Designing a minibinder for an HTH luxR-type protein

Our target was an HTH luxR-type domain-containing protein from Mycobacteriaceae.

Target sequence: MHVVPLATPADQRSAAKALVMIIDPEQEHEPPKMLIRRLFGLTNAEADVALRVINGEGLKPIAADLALSTATVKAHLRHILEKTDTHRQAELVRLLLAILL

Starting binder sequence: SKRAIIRALAEMFLRALRNADDFYFGGEEEEEEEGGEEEYLLLLAEREKRELLRVFLEFILRMMERNGITDKEFAAAVAEVAREAQ

The two are predicted to dock like this:
């Protein structure tokens, strides 16, 4: 029982697919990326980074997967922290995992 | 499926452990250039690493309970994923 991927091919390899598989797929819910973008005003790139962070990925794998520098990934994370009103990555992860359940 | 959920959780666990020294710990990285506070900054990074790993573990344990996944099933999945990474 998992959601059949309705997302783009890039999302099929993204943290969003893994997270949907963990979350109860029997519940009707908005795709995780669209939800956090709407709730916090994240850009598409910021949401991609946030979802990978909450799946346990580190800076280097995220940068490689998204074809960005680690400096760019850090800049995205700073903006994510500001937009979610969190100050530490652990706080961010706890918040987002709680919302997506 | 339950098996897919177990594997996804095992993968998350191993990813978090593997990436523990590569997490983002805020703007304090710029202060590492000063040198005089390096031990303090390293202690903060270790605390933040432990807190983040705790957050992942708490989530994994909650999902295991929610989905009826036993410790034995999870440990077996972790071992299987770890072997594939060799």
């Amino acid at each position: 029982m998992h959601v059949v991927p309705l997302a783009t091919p890039a999302d099929q390899r993204s943290a969003a697919k893994a997270l949907v598989m963990i979350i109860d797929p029997e519940q009707e819910h908005e795709p995780p990326k669209m939800l956090i973008r709407r709730l916090f005003g994240l850009t598409n790139a910021e949401a991609d980074v946030a979802l990978r962070v909450i799946n346990g990925e580190g800076l280097k794998p995220i940068a490689a997967d998204l074809a960005l520098s680690t400096a760019t990934v850090k800049a995205h994370l700073r903006h994510i922290l500001e937009k979610t009103d969190t100050h530490r990555q652990a706080e961010l992860v706890r918040l987002l995992l709680a919302i997506l359940l | 499926s339950k098996r897919a959920i177990i594997r996804a959780l095992a993968e998350m666990f191993l990813r978090a452990l593997r990436n523990a020294d590569d997490f983002y710990f805020g703007g304090e990285e710029e202060e590492e250039e000063e040198g005089g506070e390096e031990e303090y900054l390293l202690l903060l990074a270790e605390r933040e690493k432990r807190e983040l790993l705790r957050v992942f573990l708490e989530f994994i344990l909650r999902m295991m309970e929610r989905n009826g996944i036993t410790d034995k099933e999870f440990a077996a999945a972790v071992a299987e994923v770890a072997r594939e990474a060799q």

All structures and binding effects here are computed estimates, and none has been tested experimentally.

We began with R15->L/M63->E. In the binder's first helix, R15 hydrogen-bonded to target N55 and its backbone and lay against G56 and E57. In the third helix, M63 touched target I22 and L101. The mutations loosened the predicted grip greatly. L15 kept only G56, while E63 retained its neighbors. Leucine's side chain cannot hydrogen-bond, and glutamate brings charge to an oily patch, so either could have been responsible.

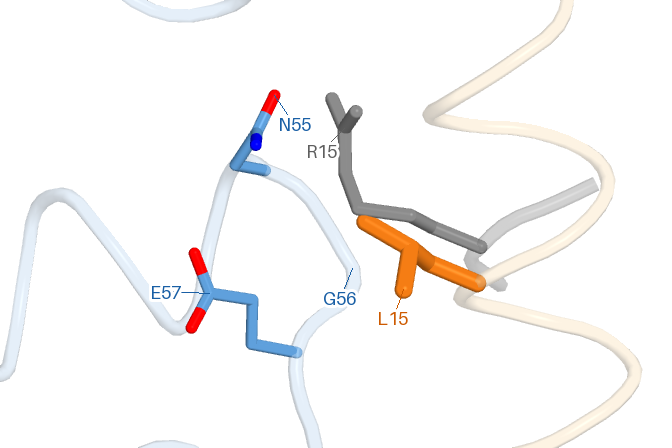
R15->L is shown near target N55, G56 and E57, with the old side chain gray, the new one orange and target residues blue. Dashes in these pictures mark polar contacts in a single prediction; some don't hold up in repeat predictions, and the text doesn't count them.

Next came R47->E, reversing the charge of a third-helix residue that had no lasting hold on the target. The predicted verdict was neutral, so the starting design remained the running best. E47 did not engage the target either, although binder I5 picked up target M21. Charge probably mattered little at this spot outside the interface.

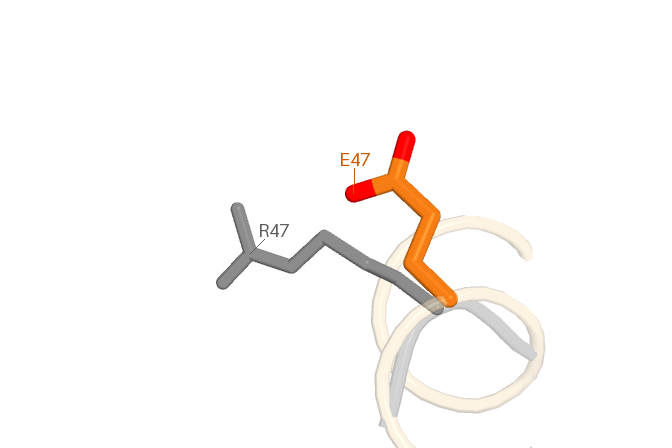
R47->E is shown, with no target residue near enough to draw.

In A4->T/F59->L, the first-helix alanine had only grazed target M21, while the third-helix phenylalanine had rested against target I22, L97 and L101. For predicted binding, this mutant was badly impaired. T4 made no persistent contact, and the new leucine lost I22. A smaller side chain may have been unable to span that hydrophobic patch, though the mutations were not tested separately.

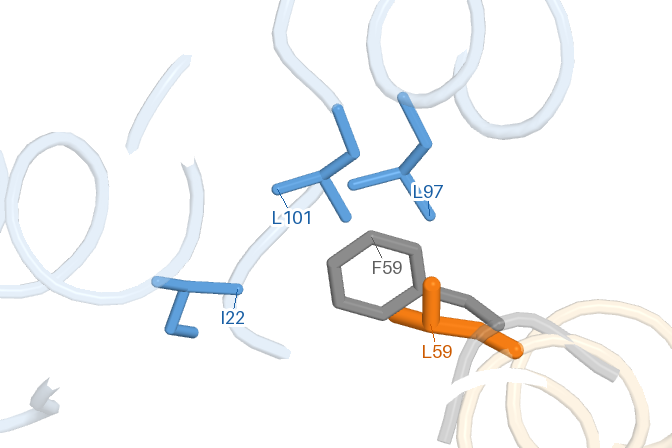
F59->L is shown with target I22, L97 and L101.

Then we had D22->Q/V55->T. Binder D22, in the loop after the first helix, lay along target G58, L59 and K60. It hydrogen-bonded to the backbone of the latter two and paired its own backbone with that of L59. Third-helix V55 touched target A90, V93 and R94. Predicted binding went down against the running best. Q22 kept the backbone pairing but lost its other contacts with L59, and T55 lost A90. Glutamine may have been too long for its site, or threonine too polar.

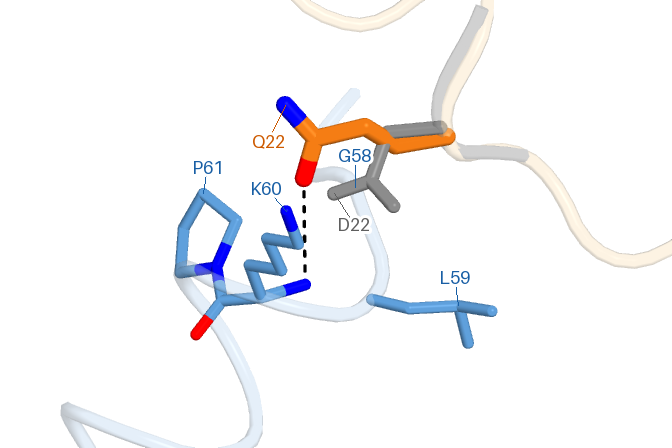
D22->Q is shown with target G58, L59, K60 and P61.

D22->S/F59->Y changed the same loop aspartate, along with the phenylalanine that met target I22, L97 and L101. In the model, it appeared to impair binding severely. The binder shifted, S22 kept only the backbone pairing with target L59, and Y59 lost I22. Serine lacks aspartate's charge and reach, while tyrosine adds a hydroxyl among hydrophobic neighbors, and either might explain the loss.

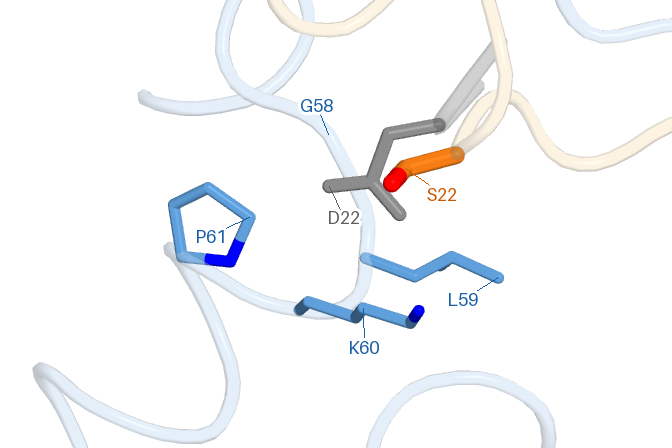
D22->S is shown with target G58, L59, K60 and P61.

The binder was next altered by V55->I alone, at the valine facing target A90, V93 and R94. Its predicted grip loosened. Isoleucine kept A90 and R94 but lost V93, despite being larger. Since threonine had also dropped a contact here, I would infer that the site suited valine's combination of small size and hydrophobicity.

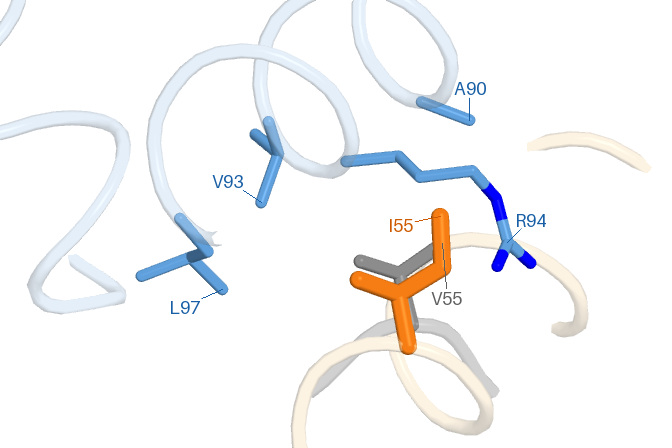
V55->I is shown with target A90, V93, R94 and L97.

Now consider N19->K/E58->Q. First-helix N19 hydrogen-bonded to the backbone of target G56 and touched E57 and G58, while third-helix E58 formed a salt bridge with target R94. The predicted verdict was strongly destabilizing for binding. The model could not place this mutant reliably, so there were no new contacts to interpret. Losing asparagine's short amide, the glutamate's charge, or both could have contributed.

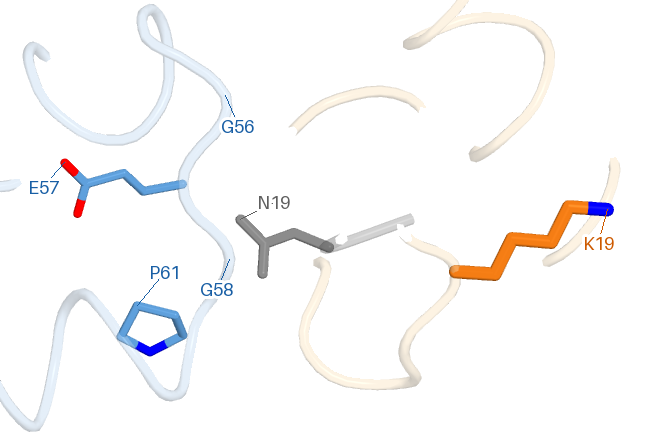
N19->K is shown near target G56, E57, G58 and P61, with the mutant overlaid on the earlier design's pose.

F23->Y added a hydroxyl to a binder loop residue that only brushed target G56, E57, G58, L59 and Q89. Predicted binding was essentially unchanged. Tyrosine settled against Q89 but formed no hydrogen bond. Apparently one aromatic ring served about as well as the other, and the mutation was not kept.

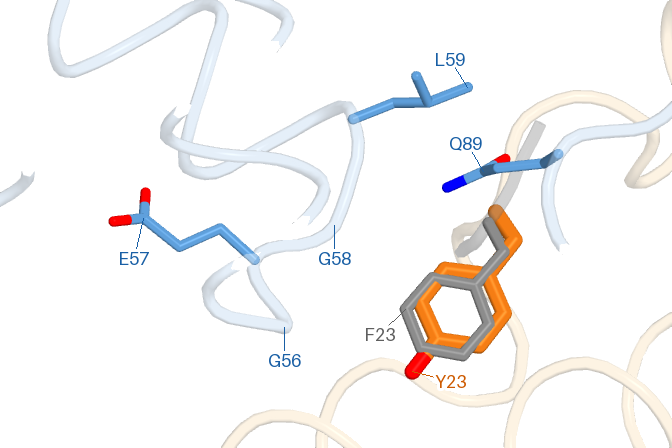
F23->Y is shown with target G56, E57, G58, L59 and Q89.

E29->R/L52->P paired a second-helix glutamate, then without a regular target partner, with a third-helix leucine seated against target Q89, A90 and V93. Predicted binding fell far below the running best, and no trustworthy placement emerged. Proline lacks the backbone hydrogen a helix needs, so it may have distorted this part of the binder. We could not exclude a contribution from the charge reversal.

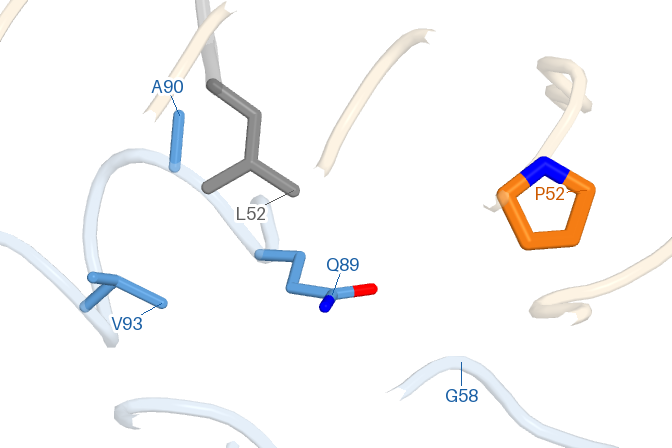
L52->P is shown near target G58, Q89, A90 and V93, with the mutant overlaid on the earlier design's pose.

We then looked at L9->M, where the first-helix leucine touched target I22. This appeared to leave modeled binding about where it was. Methionine preserved the contact, and binder M12 also reached I22. The position seemed to accept either hydrophobic side chain, and leucine stayed.

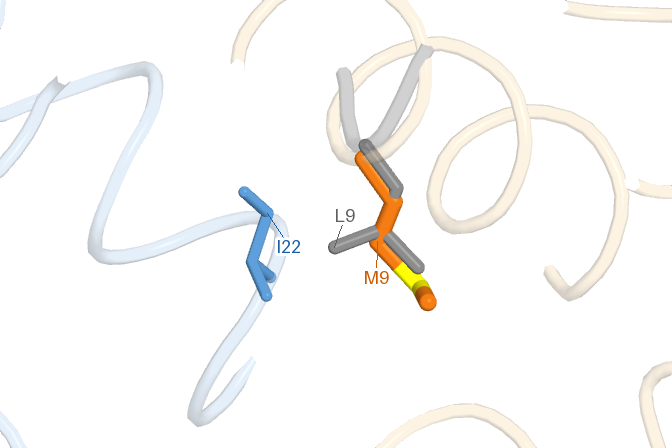
L9->M is shown with target I22.

Y24->S replaced a binder loop tyrosine that nestled among target L59, K74, L77 and L81 and used its backbone to hydrogen-bond to Q89. The predicted grip weakened. Serine made no lasting contact, and binder D22 lost its backbone pairing with target L59. The large ring probably both filled this site and steadied the surrounding loop.

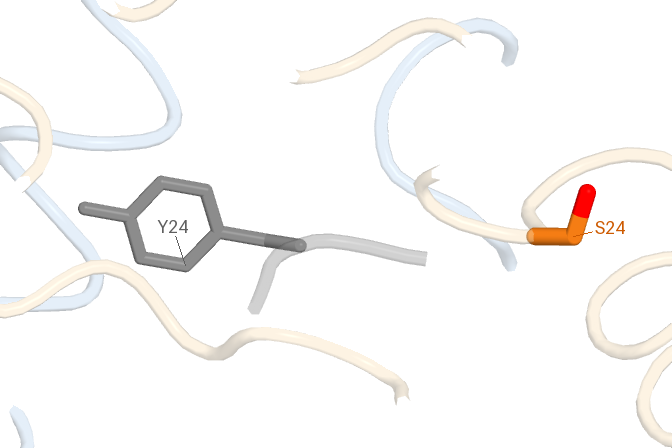
Y24->S is shown with the old binder overlaid on the new pose and no target residue near enough to draw.

With F23->Q we returned to the ring that skimmed target G56 through L59 and Q89. The predicted verdict was stabilizing for binding, and this mutant became the running best. Glutamine lay against target Q89 and hydrogen-bonded both to it and to the backbone of E57. Its flexible, amide-tipped side chain apparently satisfied polar groups that neither phenylalanine nor tyrosine had bonded to.

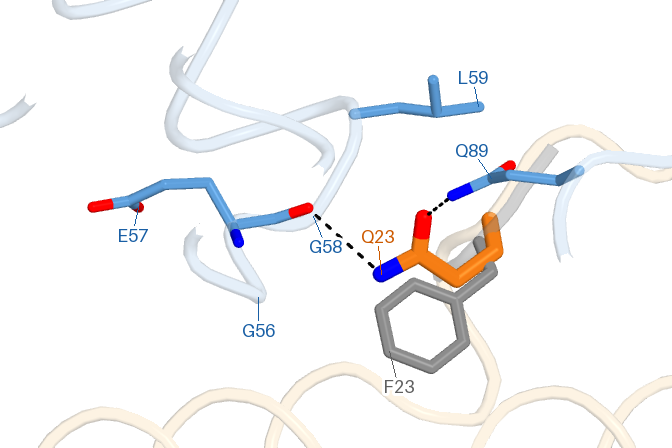
F23->Q is shown with target G56, E57, G58, L59 and Q89.

With Q23 carried forward, R15->Y replaced the arginine that hydrogen-bonded to target N55 and its backbone and touched G56. Predicted binding was greatly impaired. Tyrosine covered target N55, G56 and E57 but made neither hydrogen bond. Elsewhere, binder A8 gained target A18, and binder A4 lost target M21. Leucine had lost the same hydrogen bonds, suggesting that this site needed arginine's donor groups more than bulk.

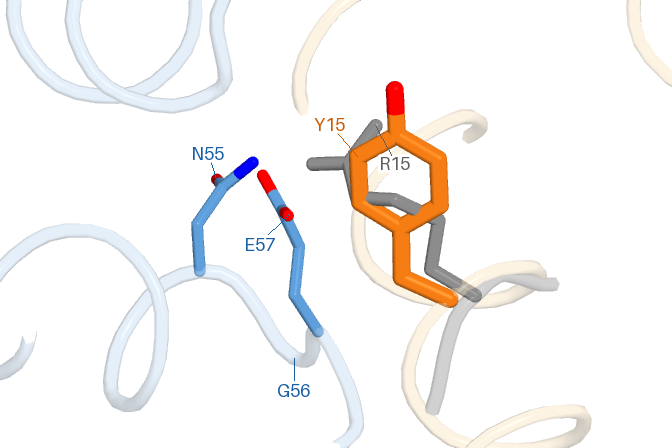
R15->Y is shown with target N55, G56 and E57.

F25->E/E58->A changed two binder residues with only glancing contacts in the running best, loop F25 with target Q89 and E58 with target R94. Predicted binding went down. Neither replacement engaged the target, and the binder shifted. Its N19 lost target E57 and the hydrogen bond to G56, and its D22 lost target G58. One or both original residues may have helped position the binder indirectly.

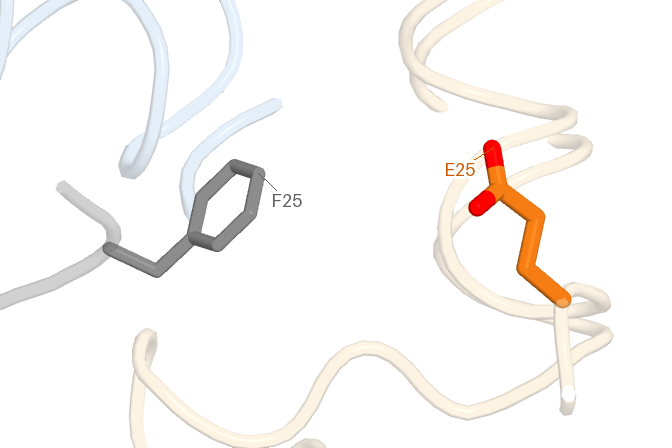
F25->E is shown with the old binder overlaid on the new pose and no target residue near enough to draw.

In E28->M/E58->K, second-helix E28 had no persistent target partner, and E58 was again just within reach of target R94. The pair appeared to impair modeled binding. Neither new residue held the target. Binder R66 gained a hydrogen bond to the backbone of target I23, while binder Y24 lost target K74. Lysine near R94 could have been repulsive, but the contacts did not settle the cause.

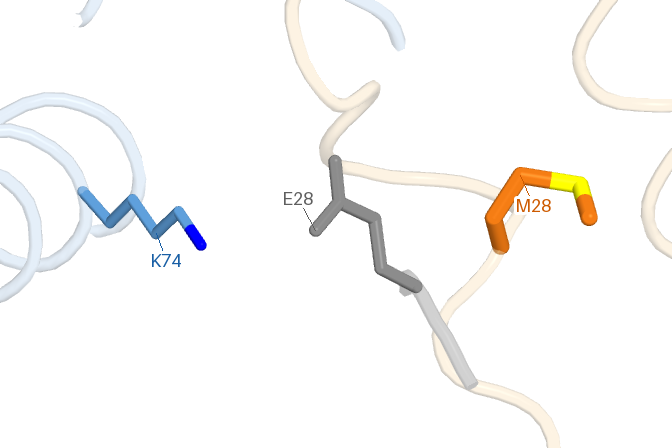
E28->M is shown with target K74.

F25->E/F56->W changed the loop ring that grazed target Q89 and a third-helix ring lying against target I54, N55, G56 and V93. The predicted grip loosened sharply. E25 again found no partner. W56 hydrogen-bonded to the backbone of I54 and kept G56 and V93, but no longer nestled against I54 or N55. Binder A4, R15 and Y24 also lost packing contacts. Tryptophan may have crowded the interface, though F25->E could have shared the blame.

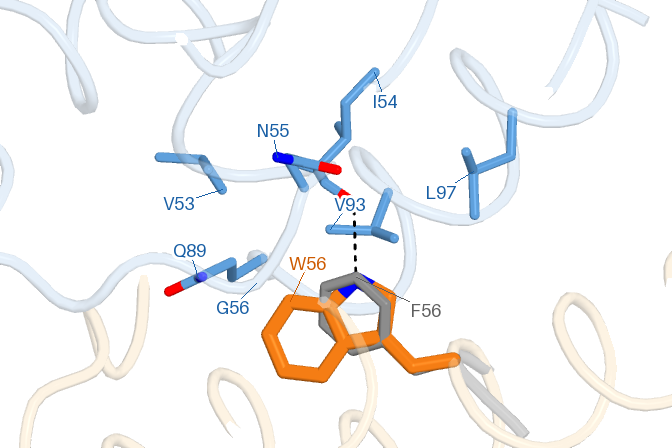
F56->W is shown with target V53, I54, N55, G56, Q89, V93 and L97.

M12->Y/E28->A replaced a first-helix methionine that touched target N55, along with the unpartnered second-helix glutamate. The predicted verdict was stabilizing, and both mutations joined Q23 in the running best. Y12 touched target I22 and N55 and hydrogen-bonded to the backbone of I54, while A28 stayed off the target. Binder E29 gained a salt bridge to target K74, and binder F59 reached target I23, although A4, R15 and Y24 gave up some packing. Tyrosine's ring and hydroxyl plausibly suited this partly oily, partly polar site, but its effect was not isolated.

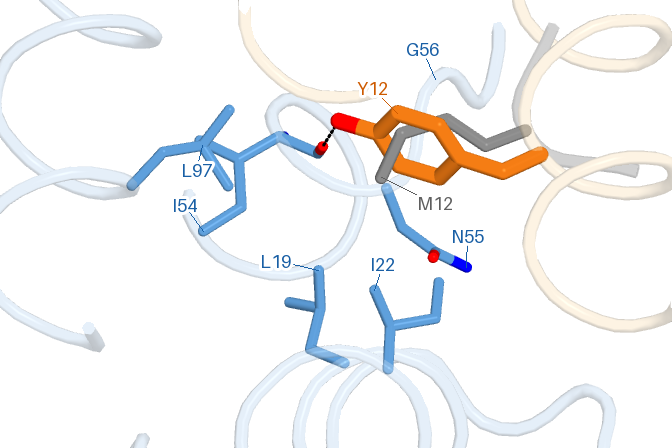
M12->Y is shown with target L19, I22, I54, N55, G56 and L97.

E29->L/L52->V changed the glutamate now paired with target K74 and the leucine against target Q89, A90 and V93. Predicted binding was heavily impaired. The salt bridge vanished, and valine fell short of V93. Binder E48 gained hydrogen bonds to the backbone of target Q89 and A90, and binder Y24 traded target R78 for L59. These changes apparently could not offset the lost charge pair, the shorter side chain, or both.

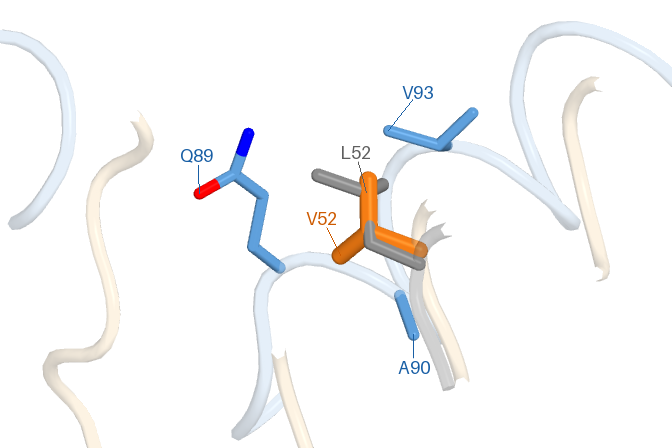
L52->V is shown with target Q89, A90 and V93.

The best design overall therefore carried M12->Y/F23->Q/E28->A. It was predicted to bind far better than the starting design, with a confidently modeled interface.

Final binder sequence: SKRAIIRALAEYFLRALRNADDQYFGGAEEEEEEGGEEEYLLLLAEREKRELLRVFLEFILRMMERNGITDKEFAAAVAEVAREAQ

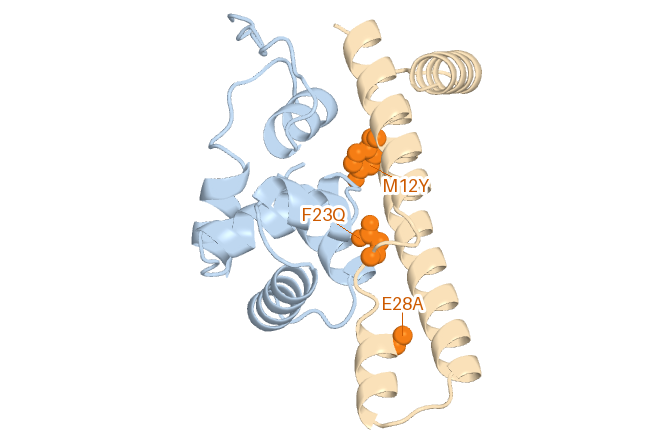
The final complex is shown with the target pale blue, the binder pale orange and the side chains that differ from the start as orange spheres.

So what did this target want? Along its stretch from I54 to K60, the predictions favored well-placed hydrogen-bonding side chains on the binder: R15, N19, D22, Y12 and Q23, which also reached target Q89. Beside them, they favored the large ring of binder Y24 against target K74, L77 and L81.

They also favored closely fitted hydrophobic residues. Binder L52, V55 and F56 covered the region around target V93, while F59 and M63 met the patch formed by target I22, L97 and L101. Binder position 9 accepted leucine or methionine. Acidic residues at binder positions 29 and 58 complemented target K74 and R94, although these, like several of the other preferences, were only probed in paired mutations.

The clearest things to avoid, according to the predictions, were trading binder R15 for a ring, shrinking Y24 to serine and enlarging V55 to isoleucine. The paired mutants also argued against proline in the third helix, charge in the hydrophobic patch, and replacing F25, F56 or F59.